Swapping side chains in a nanobody against an ABM domain-containing protein

A phenylalanine at the end of a helix, just after a glycine, is the landmark of this site on an ABM domain-containing protein from Nitrosocosmicus. Around it, helices and a short stretch of strand present a mixture of nonpolar, polar and charged side chains.

The target sequence, possibly one domain of the protein: MSENIHVRAEFLIKEDNVEQFKKLIREMSRAVEVNEPTTLVYQAYFNTDGTKCMVPETYVDSKAVISHNESDASKMILPKIFNIAKLNTLDVYGNPNNELKKLLVGFNSQIFNLYTGFSRKGE

The starting nanobody: EVQLVESGGGLVRAGGSLRLSCAASLRPSEIRFWKIGWFRQDPGKEREFVAAINWMLGSTSYPDSVKGRFTISKDNARNAVYLQMNNLKPEDTAVYYCAVVSIQNEDLRNANYWGQGTQVTVSS

Folding the sequences together gives this model.
């Protein structure tokens, strides 16, 4: 019974902003890795010219998503990211709780509930 | 299920000022992903955009009809926005609505939630 929440965010970046966006997303990923142990995956993937970035994220549960949103990294770095890039989509996989669903309304997210499958995880 | 409560409407003479308030039932972590704005409507007409603020970035926008006379601002502690309306004219008479729209939505006319409205009447 997985409480994990997976998020897929897509950013669109103007050519002139690609290098600054790469700097900011690297700063975000580093801050999350150091400070947010309930964020299990935070990665950034770019298309060939860097104008699209996919950010897969995995959180232990809905509370972890809320904690990430309220973190110092989110407060300090995310406004800089939004200033130079557009969040095109933010979709969610799992079973978000009511508090997270309220937050997701602001993103017009599609929510995909878990039907079947597995994750390979060692201890 | 965002609730918006407007206040501050009333009757004022031309050239006067009013300050409208809109309180949103959003936490600070939620409100940062919304634009909040004001629209106004005369009976039988479509709503007219008046002002908006991007909560996270602080940027504001206004149509030419109110630019220089109206100022939108936010209060982080109260999760509220204000519309300062100066040098009011009879043509500013309308019901004023507070509205919120997702920051992903570029069309302010497609607001996700609306308040019930507050009447502003500007007399000669």
């Amino acid at each position: 019974m997985s409480e994990n929440i997976h998020v897929r965010a897509e950013f669109l970046i103007k050519e002139d902003n690609v290098e600054q966006f790469k700097k900011l997303i690297r700063e975000m990923s580093r801050a999350v890795e150091v400070n947010e142990p309930t964020t299990l995956v935070y990665q950034a993937y770019f298309n060939t010219d860097g104008t699209k970035c996919m950010v897969p994220e995995t959180y232990v549960d809905s509370k972890a998503v809320i904690s990430h949103n309220e973190s110092d990294a989110s407060k300090m770095i995310l406004p800089k990211i939004f200033n130079i890039a557009k969040l095109n989509t933010l979709d969610v996989y799992g079973n978000p709780n009511n508090e997270l669903k309220k937050l997701l309304v602001g993103f017009n997210s599609q929510i995909f509930n878990l039907y079947t499958g597995f994750s390979r995880k060692g201890e | 299920e965002v609730q918006l409560v407007e206040s501050g409407g009333g009757l004022v003479r031309a050239g006067g000022s009013l300050r409208l308030s809109c309180a949103a039932s959003l936490r600070p972590s939620e409100i940062r992903f919304w634009k909040i704005g004001w629209f106004r409507q005369d009976p039988g007409k479509e709503r007219e955009f008046v002002a908006a603020i991007n909560w996270m970035l602080g940027s504001t926008s206004y149509p030419d009809s109110v630019k220089g006379r109206f100022t939108i601002s936010k209060d982080n502690a109260r999760n509220a926005v204000y519309l300062q309306m100066n040098n009011l004219k009879p043509e500013d008479t309308a019901v004023y609505y507070c509205a919120v729209v997702s920051i992903q939505n570029e069309d302010l006319r497609n607001a996700n939630y609306w308040g019930q409205g507050t009447q502003v009447t500007v007399s000669s």

Nothing here is measured; structures and outcomes alike are computed predictions. Residues are numbered sequentially along each chain, not by an antibody scheme. Every swap is in the binder, whose binding loops are CDR1, CDR2 and CDR3. Each mutant is made from, and compared with, the parent sequence, meaning the best design so far.

Is the W34L mutant predicted to bind the target more strongly?

Prediction: No, it appears comparable, and the parent sequence stays. In CDR1, W34 rests against target V105 and G106, while the smaller leucine reaches only G106. New hydrogen bonds from CDR3 to target G106 and N108 may offset this and other CDR1 losses.

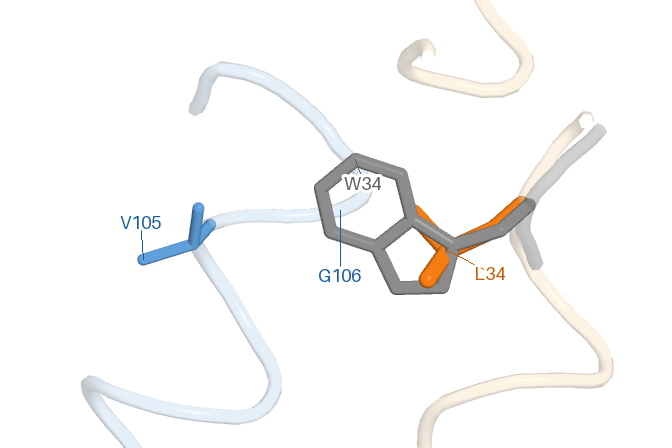
W34L beside target V105 and G106, with the old side chain gray, the new one orange and target residues blue. Throughout, dashed lines are the polar contacts of just the one model drawn; only those that persist from model to model count as bonds in the text.

Could S29K weaken the modelled interaction with the target?

Prediction: Yes, it likely weakens it, and the swap is dropped. S29 in CDR1 hydrogen-bonds to target N69 and E70. Lysine instead forms salt bridges with target E70 and E99, but neighbouring binder E30 loses its hold on target K102. The new charge pairs apparently do not repay those losses.

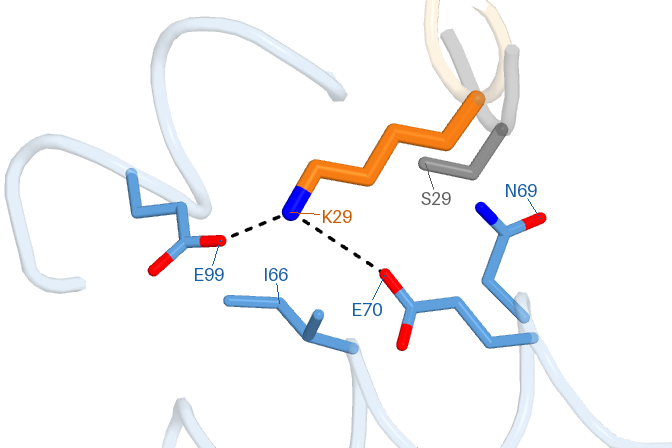
S29K with target I66, N69, E70 and E99.

With S29E and E106I, is predicted binding tightened or loosened?

Prediction: Greatly loosened, by the look of it, so neither is kept. In the parent sequence, S29 hydrogen-bonds to target E70, and E106 in CDR3 pairs with target K86. The mutant cannot be placed reliably on the target. Repulsion from target E70 and loss of the salt bridge are both plausible causes.

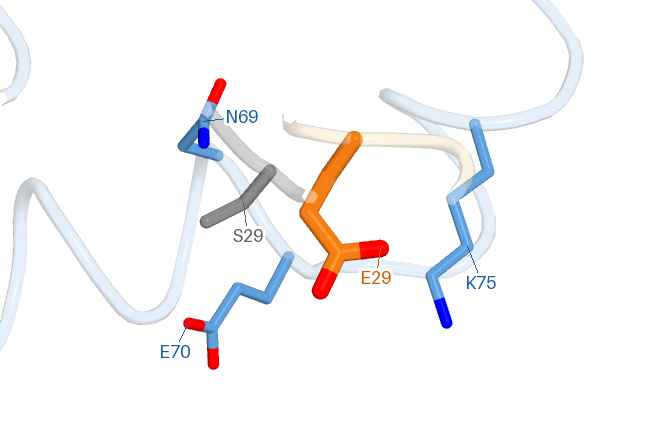
S29E with target N69, E70 and K75.

Is the R109G mutant expected to bind more strongly?

Prediction: No, it appears comparable, and it is not carried forward. Neither arginine nor glycine at this CDR3 position keeps a lasting contact with the target, which may explain the tolerance.

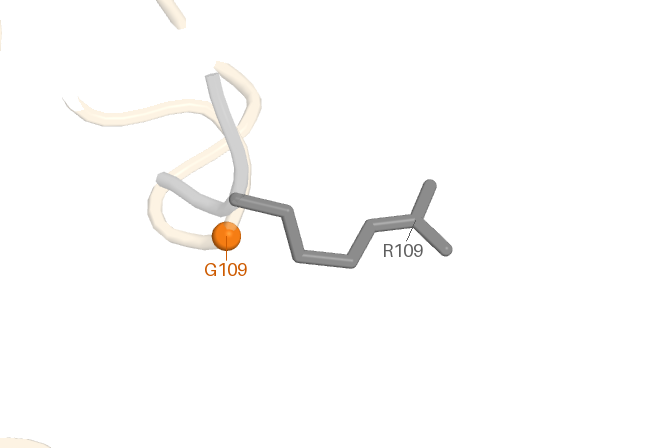
R109G, with no target residue near enough to draw.

Could F33M together with S102G weaken the predicted interaction?

Prediction: Yes, the pair likely weakens it and is set aside. F33 in CDR1 nestles among target N69, L78, L103 and the landmark F107, of which methionine retains only F107. In CDR3, S102 hydrogen-bonds to the backbone of target G106, which glycine merely grazes. Binder R32 also loses its bonds to target S74. Either swap could be responsible.

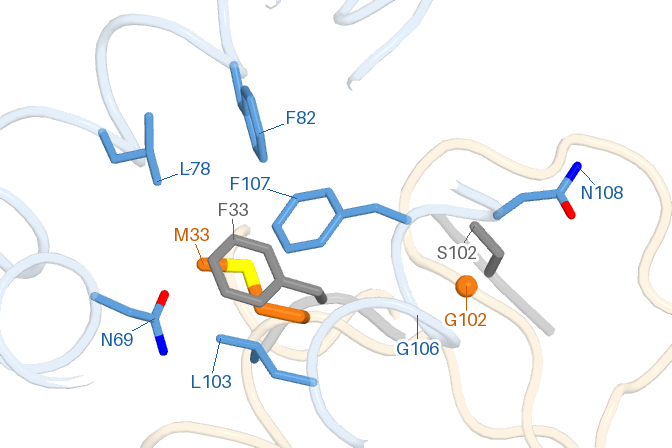
F33M and S102G with target N69, L78, L103, G106 and F107.

With E30F and Q104N, is modelled binding tightened or loosened?

Prediction: Tightened, by the look of it, and this mutant becomes the parent sequence. In CDR1, E30 forms a salt bridge with target K102; phenylalanine gives that up but spreads across target I66, E99, K102 and L103. In CDR3, the shorter N104 still lies against target L87 and F107, while its hydrogen bonding moves from the backbone of L87 and N88 to that of F107. Burying more nonpolar surface under the ring is a plausible benefit, though this mutant cannot divide the credit.

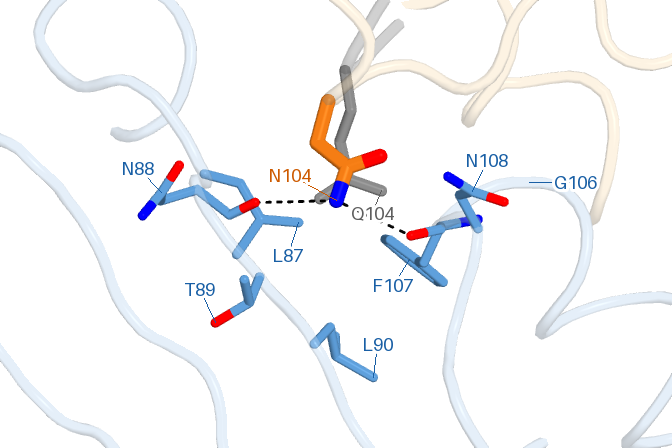
Q104N with target L87, N88 and F107.

Is the S102R mutant predicted to bind more strongly?

Prediction: No, it appears to bind far more weakly, so serine stays. Binder S102 now sits against target G106, F107 and N108. Arginine keeps these contacts and adds hydrogen bonds to the target backbone at V105 and F107, but binder N104 loses its grip on F107. The long side chain may be disturbing its own loop.

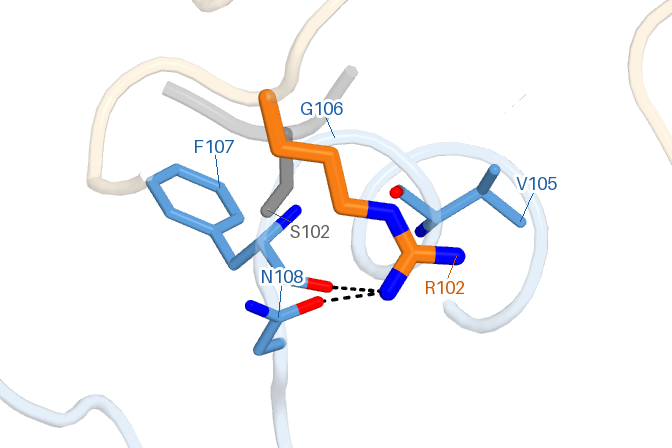
S102R with target V105, G106, F107 and N108.

Could R27F weaken the computed interaction?

Prediction: Yes, it likely does, and arginine is retained. R27 in CDR1 forms salt bridges with target E70 and E99, whereas phenylalanine finds no stable contact. An uncharged ring seems to offer this acidic patch little.

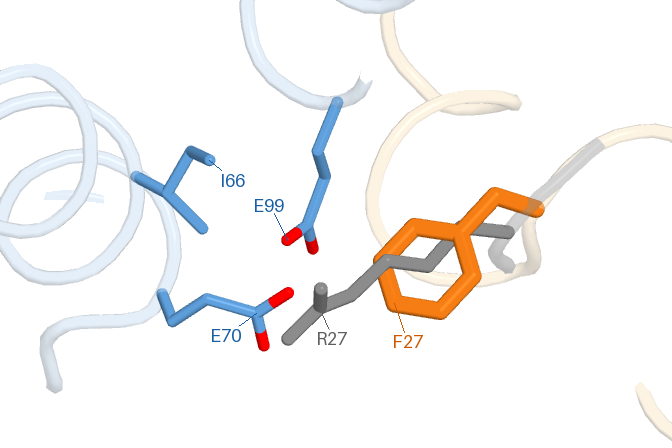
R27F with target I66, E70 and E99.

With R32F, is predicted binding tightened or loosened?

Prediction: Seemingly neither, so the parent sequence stands. R32 in CDR1 hydrogen-bonds to target S74 and the backbone of N69. Phenylalanine leans on target K75 and P79 instead, while smaller gains and losses appear in the other loops. Nonpolar contact may roughly make up for the missing hydrogen bonds.

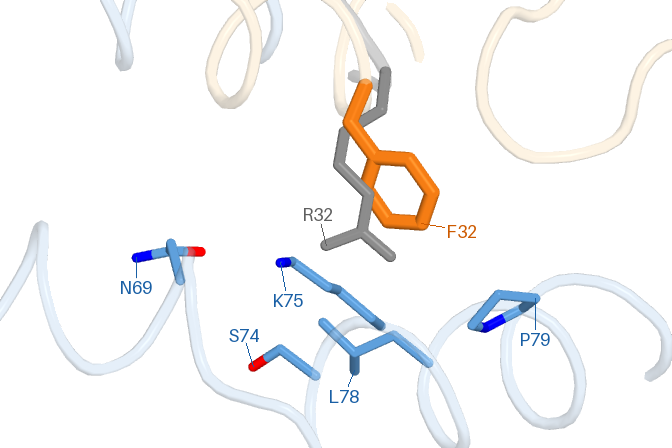
R32F with target N69, S74, K75 and P79.

Is the W34F mutant expected to bind more strongly?

Prediction: Yes, it appears to, and W34F joins the parent sequence. Phenylalanine covers target V105 and G106 just as tryptophan does. Elsewhere, binder R32 gains contact with target K75, and binder S102 loses contact with target F107. These shifts do not clearly explain the gain. Perhaps the smaller ring fits more neatly while still reaching V105, which leucine misses.

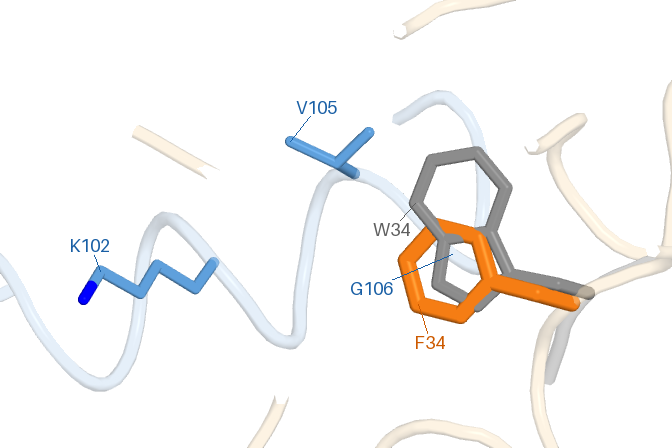
W34F with target K102, V105 and G106.

Could F34E weaken the modelled interaction?

Prediction: Yes, it likely weakens it severely, and the swap is discarded. F34 lies over target V105 and G106, but with glutamate no dependable bound arrangement emerges. Pulling a charged group out of water onto this nonpolar spot is probably costly.

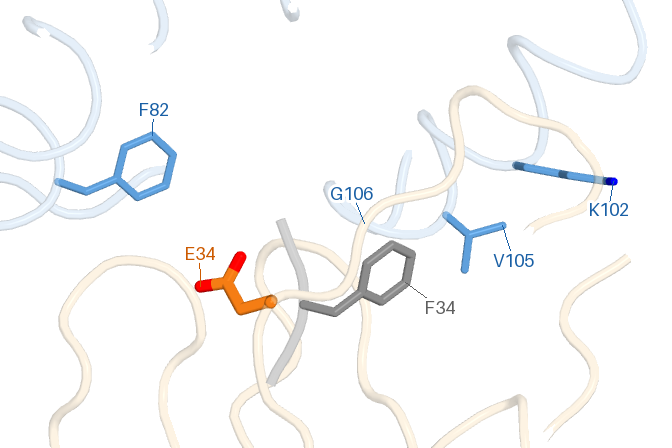
F34E, laid onto the pose of the parent sequence, with target F82, K102, V105 and G106.

With F30V, is computed binding tightened or loosened?

Prediction: Loosened, by the look of it, so F30 stays. Its ring spans target I66, E99, K102 and L103, while valine reaches only L103. Being nonpolar is apparently not enough without the size to fill the space.

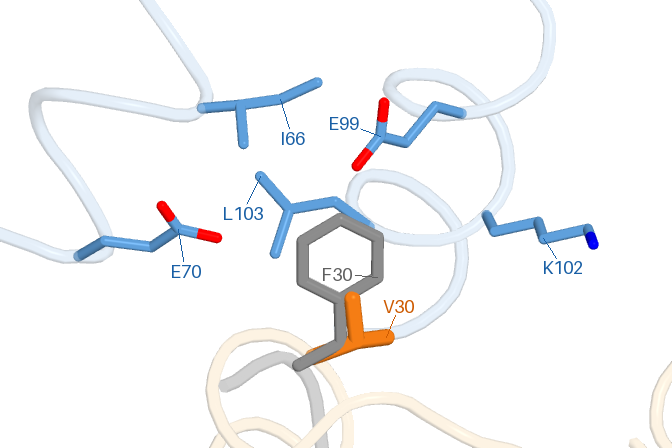
F30V with target I66, E99, K102 and L103.

Is the mutant carrying F30E and I31L predicted to bind more strongly?

Prediction: No, it appears to bind more weakly, and both swaps are dropped. Glutamate restores the salt bridge to target K102 but gives up target I66, E99 and L103. Binder position 31, also in CDR1, has no persistent contact with either side chain. That points toward the lost ring, though I31L could affect the loop's shape.

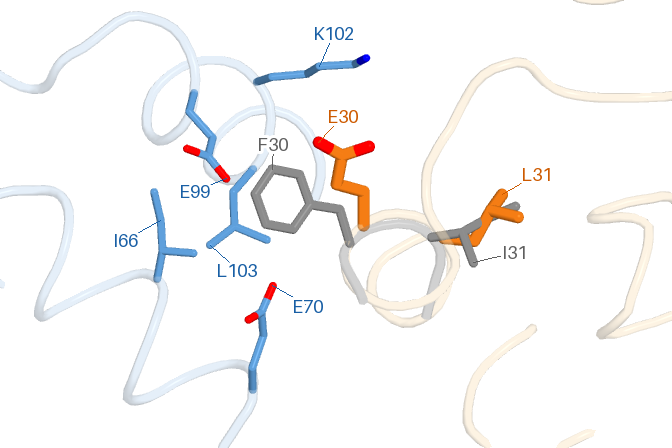
F30E and I31L with target I66, E99, K102 and L103.

Could F33L weaken the predicted interaction?

Prediction: Yes, it likely weakens it, leaving the parent sequence unchanged. Leucine keeps the ring's contacts with target L103 and F107 and adds G106, but no longer meets N69 or L78. Phenylalanine seems better able to bridge these separate stretches of the target.

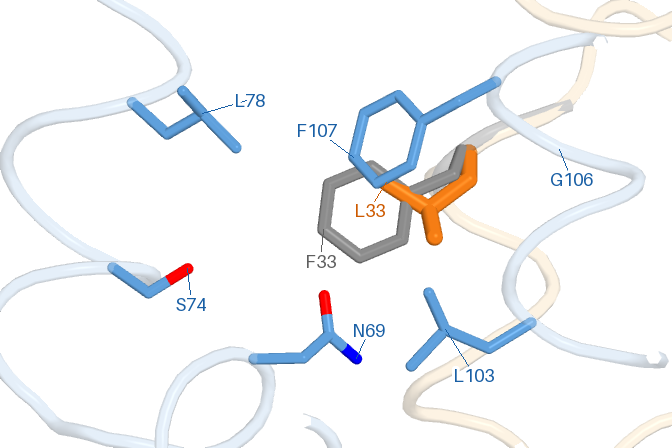
F33L with target N69, L78, L103, G106 and F107.

With F30Y and S102K, is modelled binding tightened or loosened?

Prediction: Much loosened, it seems, and neither swap is adopted. Tyrosine adds a hydrogen bond to target E99 but loses target I66. Lysine keeps what S102 has in the current parent sequence, a hydrogen bond to the backbone of target V105 and contact with G106 and N108. It also presses against V105, which binder N112 ceases to touch. Crowding at binder position 102 would echo S102R, but tyrosine may contribute too.

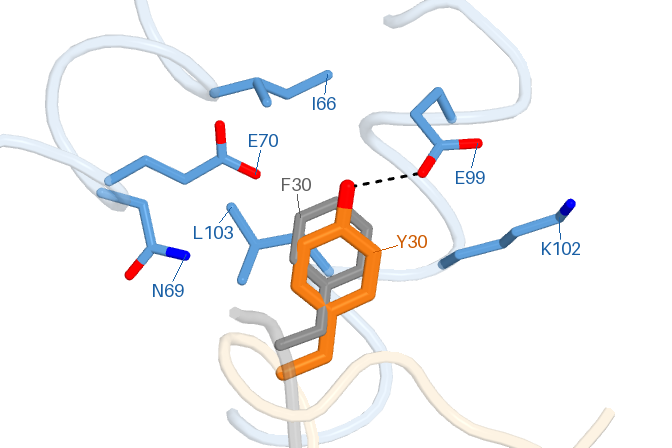
F30Y with target I66, E99, K102 and L103.

Is the S102N mutant expected to bind more strongly?

Prediction: No, it appears to bind far more weakly, and serine remains. Asparagine keeps contact with target N108 but loses G106 and the bond to the V105 backbone. Binder N104 also stops resting on target L87 and F107. Even a modestly larger, uncharged side chain seems to unsettle CDR3.

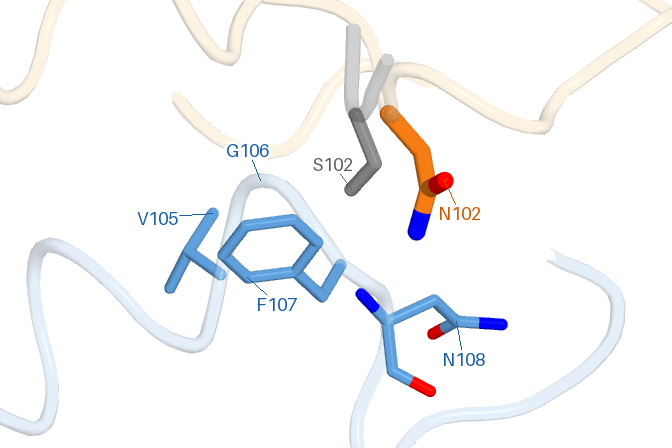
S102N with target V105, G106, F107 and N108.

Could F30S weaken the computed interaction?

Prediction: Yes, it likely weakens it greatly, so it is not kept. Where phenylalanine covers target I66, E99, K102 and L103, serine only brushes L103. Small and polar, it presumably buries even less of this patch than valine does.

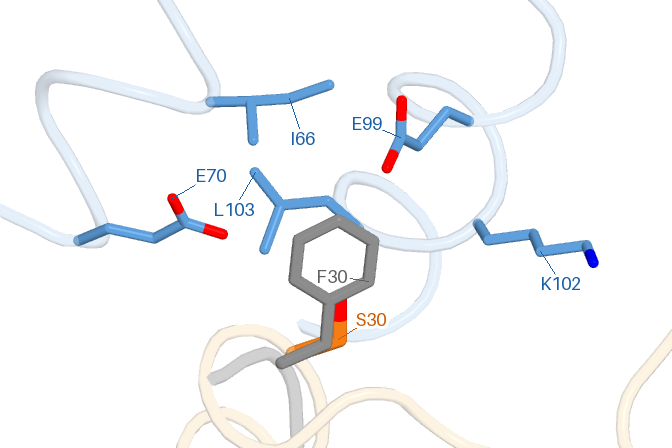
F30S with target I66, E99, K102 and L103.

The best design overall carries E30F, W34F and Q104N. It is predicted to bind far better than the starting nanobody, with a confidently modelled interface.

Its sequence: EVQLVESGGGLVRAGGSLRLSCAASLRPSFIRFFKIGWFRQDPGKEREFVAAINWMLGSTSYPDSVKGRFTISKDNARNAVYLQMNNLKPEDTAVYYCAVVSINNEDLRNANYWGQGTQVTVSS

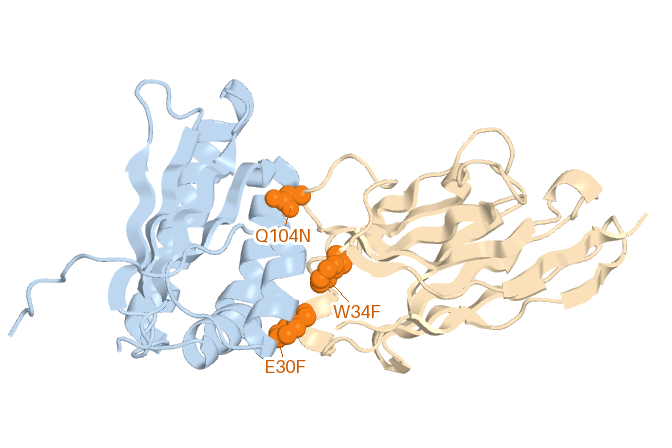
The whole final complex, with the target pale blue, the binder pale orange and the side chains changed by E30F, W34F and Q104N as orange spheres.

What does this target want from a binder?

The predictions favor phenylalanines in CDR1: F30 over target I66, E99, K102 and L103, F33 among target N69, L78, L103 and F107, and F34 on target V105 and G106. Beside them, they favor a positive R27 facing target E70 and E99, and a small, hydrogen-bonding S29. Binder position 32 accepts either arginine or phenylalanine.

In CDR3, the predictions favor serine at 102, close against the target from V105 to N108. Binder N104 lies on target L87 and F107, though its own benefit is never isolated. In the model, the binder's nonpolar M56, L57 and I103 gather around target F82, and binder E106 pairs with target K86, but none of these is tested alone.

The predictions argue against smaller side chains at binder positions 30 and 33, a negative charge at 34, losing the charge at 27, and larger side chains at 102. An added salt bridge or hydrogen bond is no assurance of stronger predicted binding, especially when neighbouring residues lose their contacts.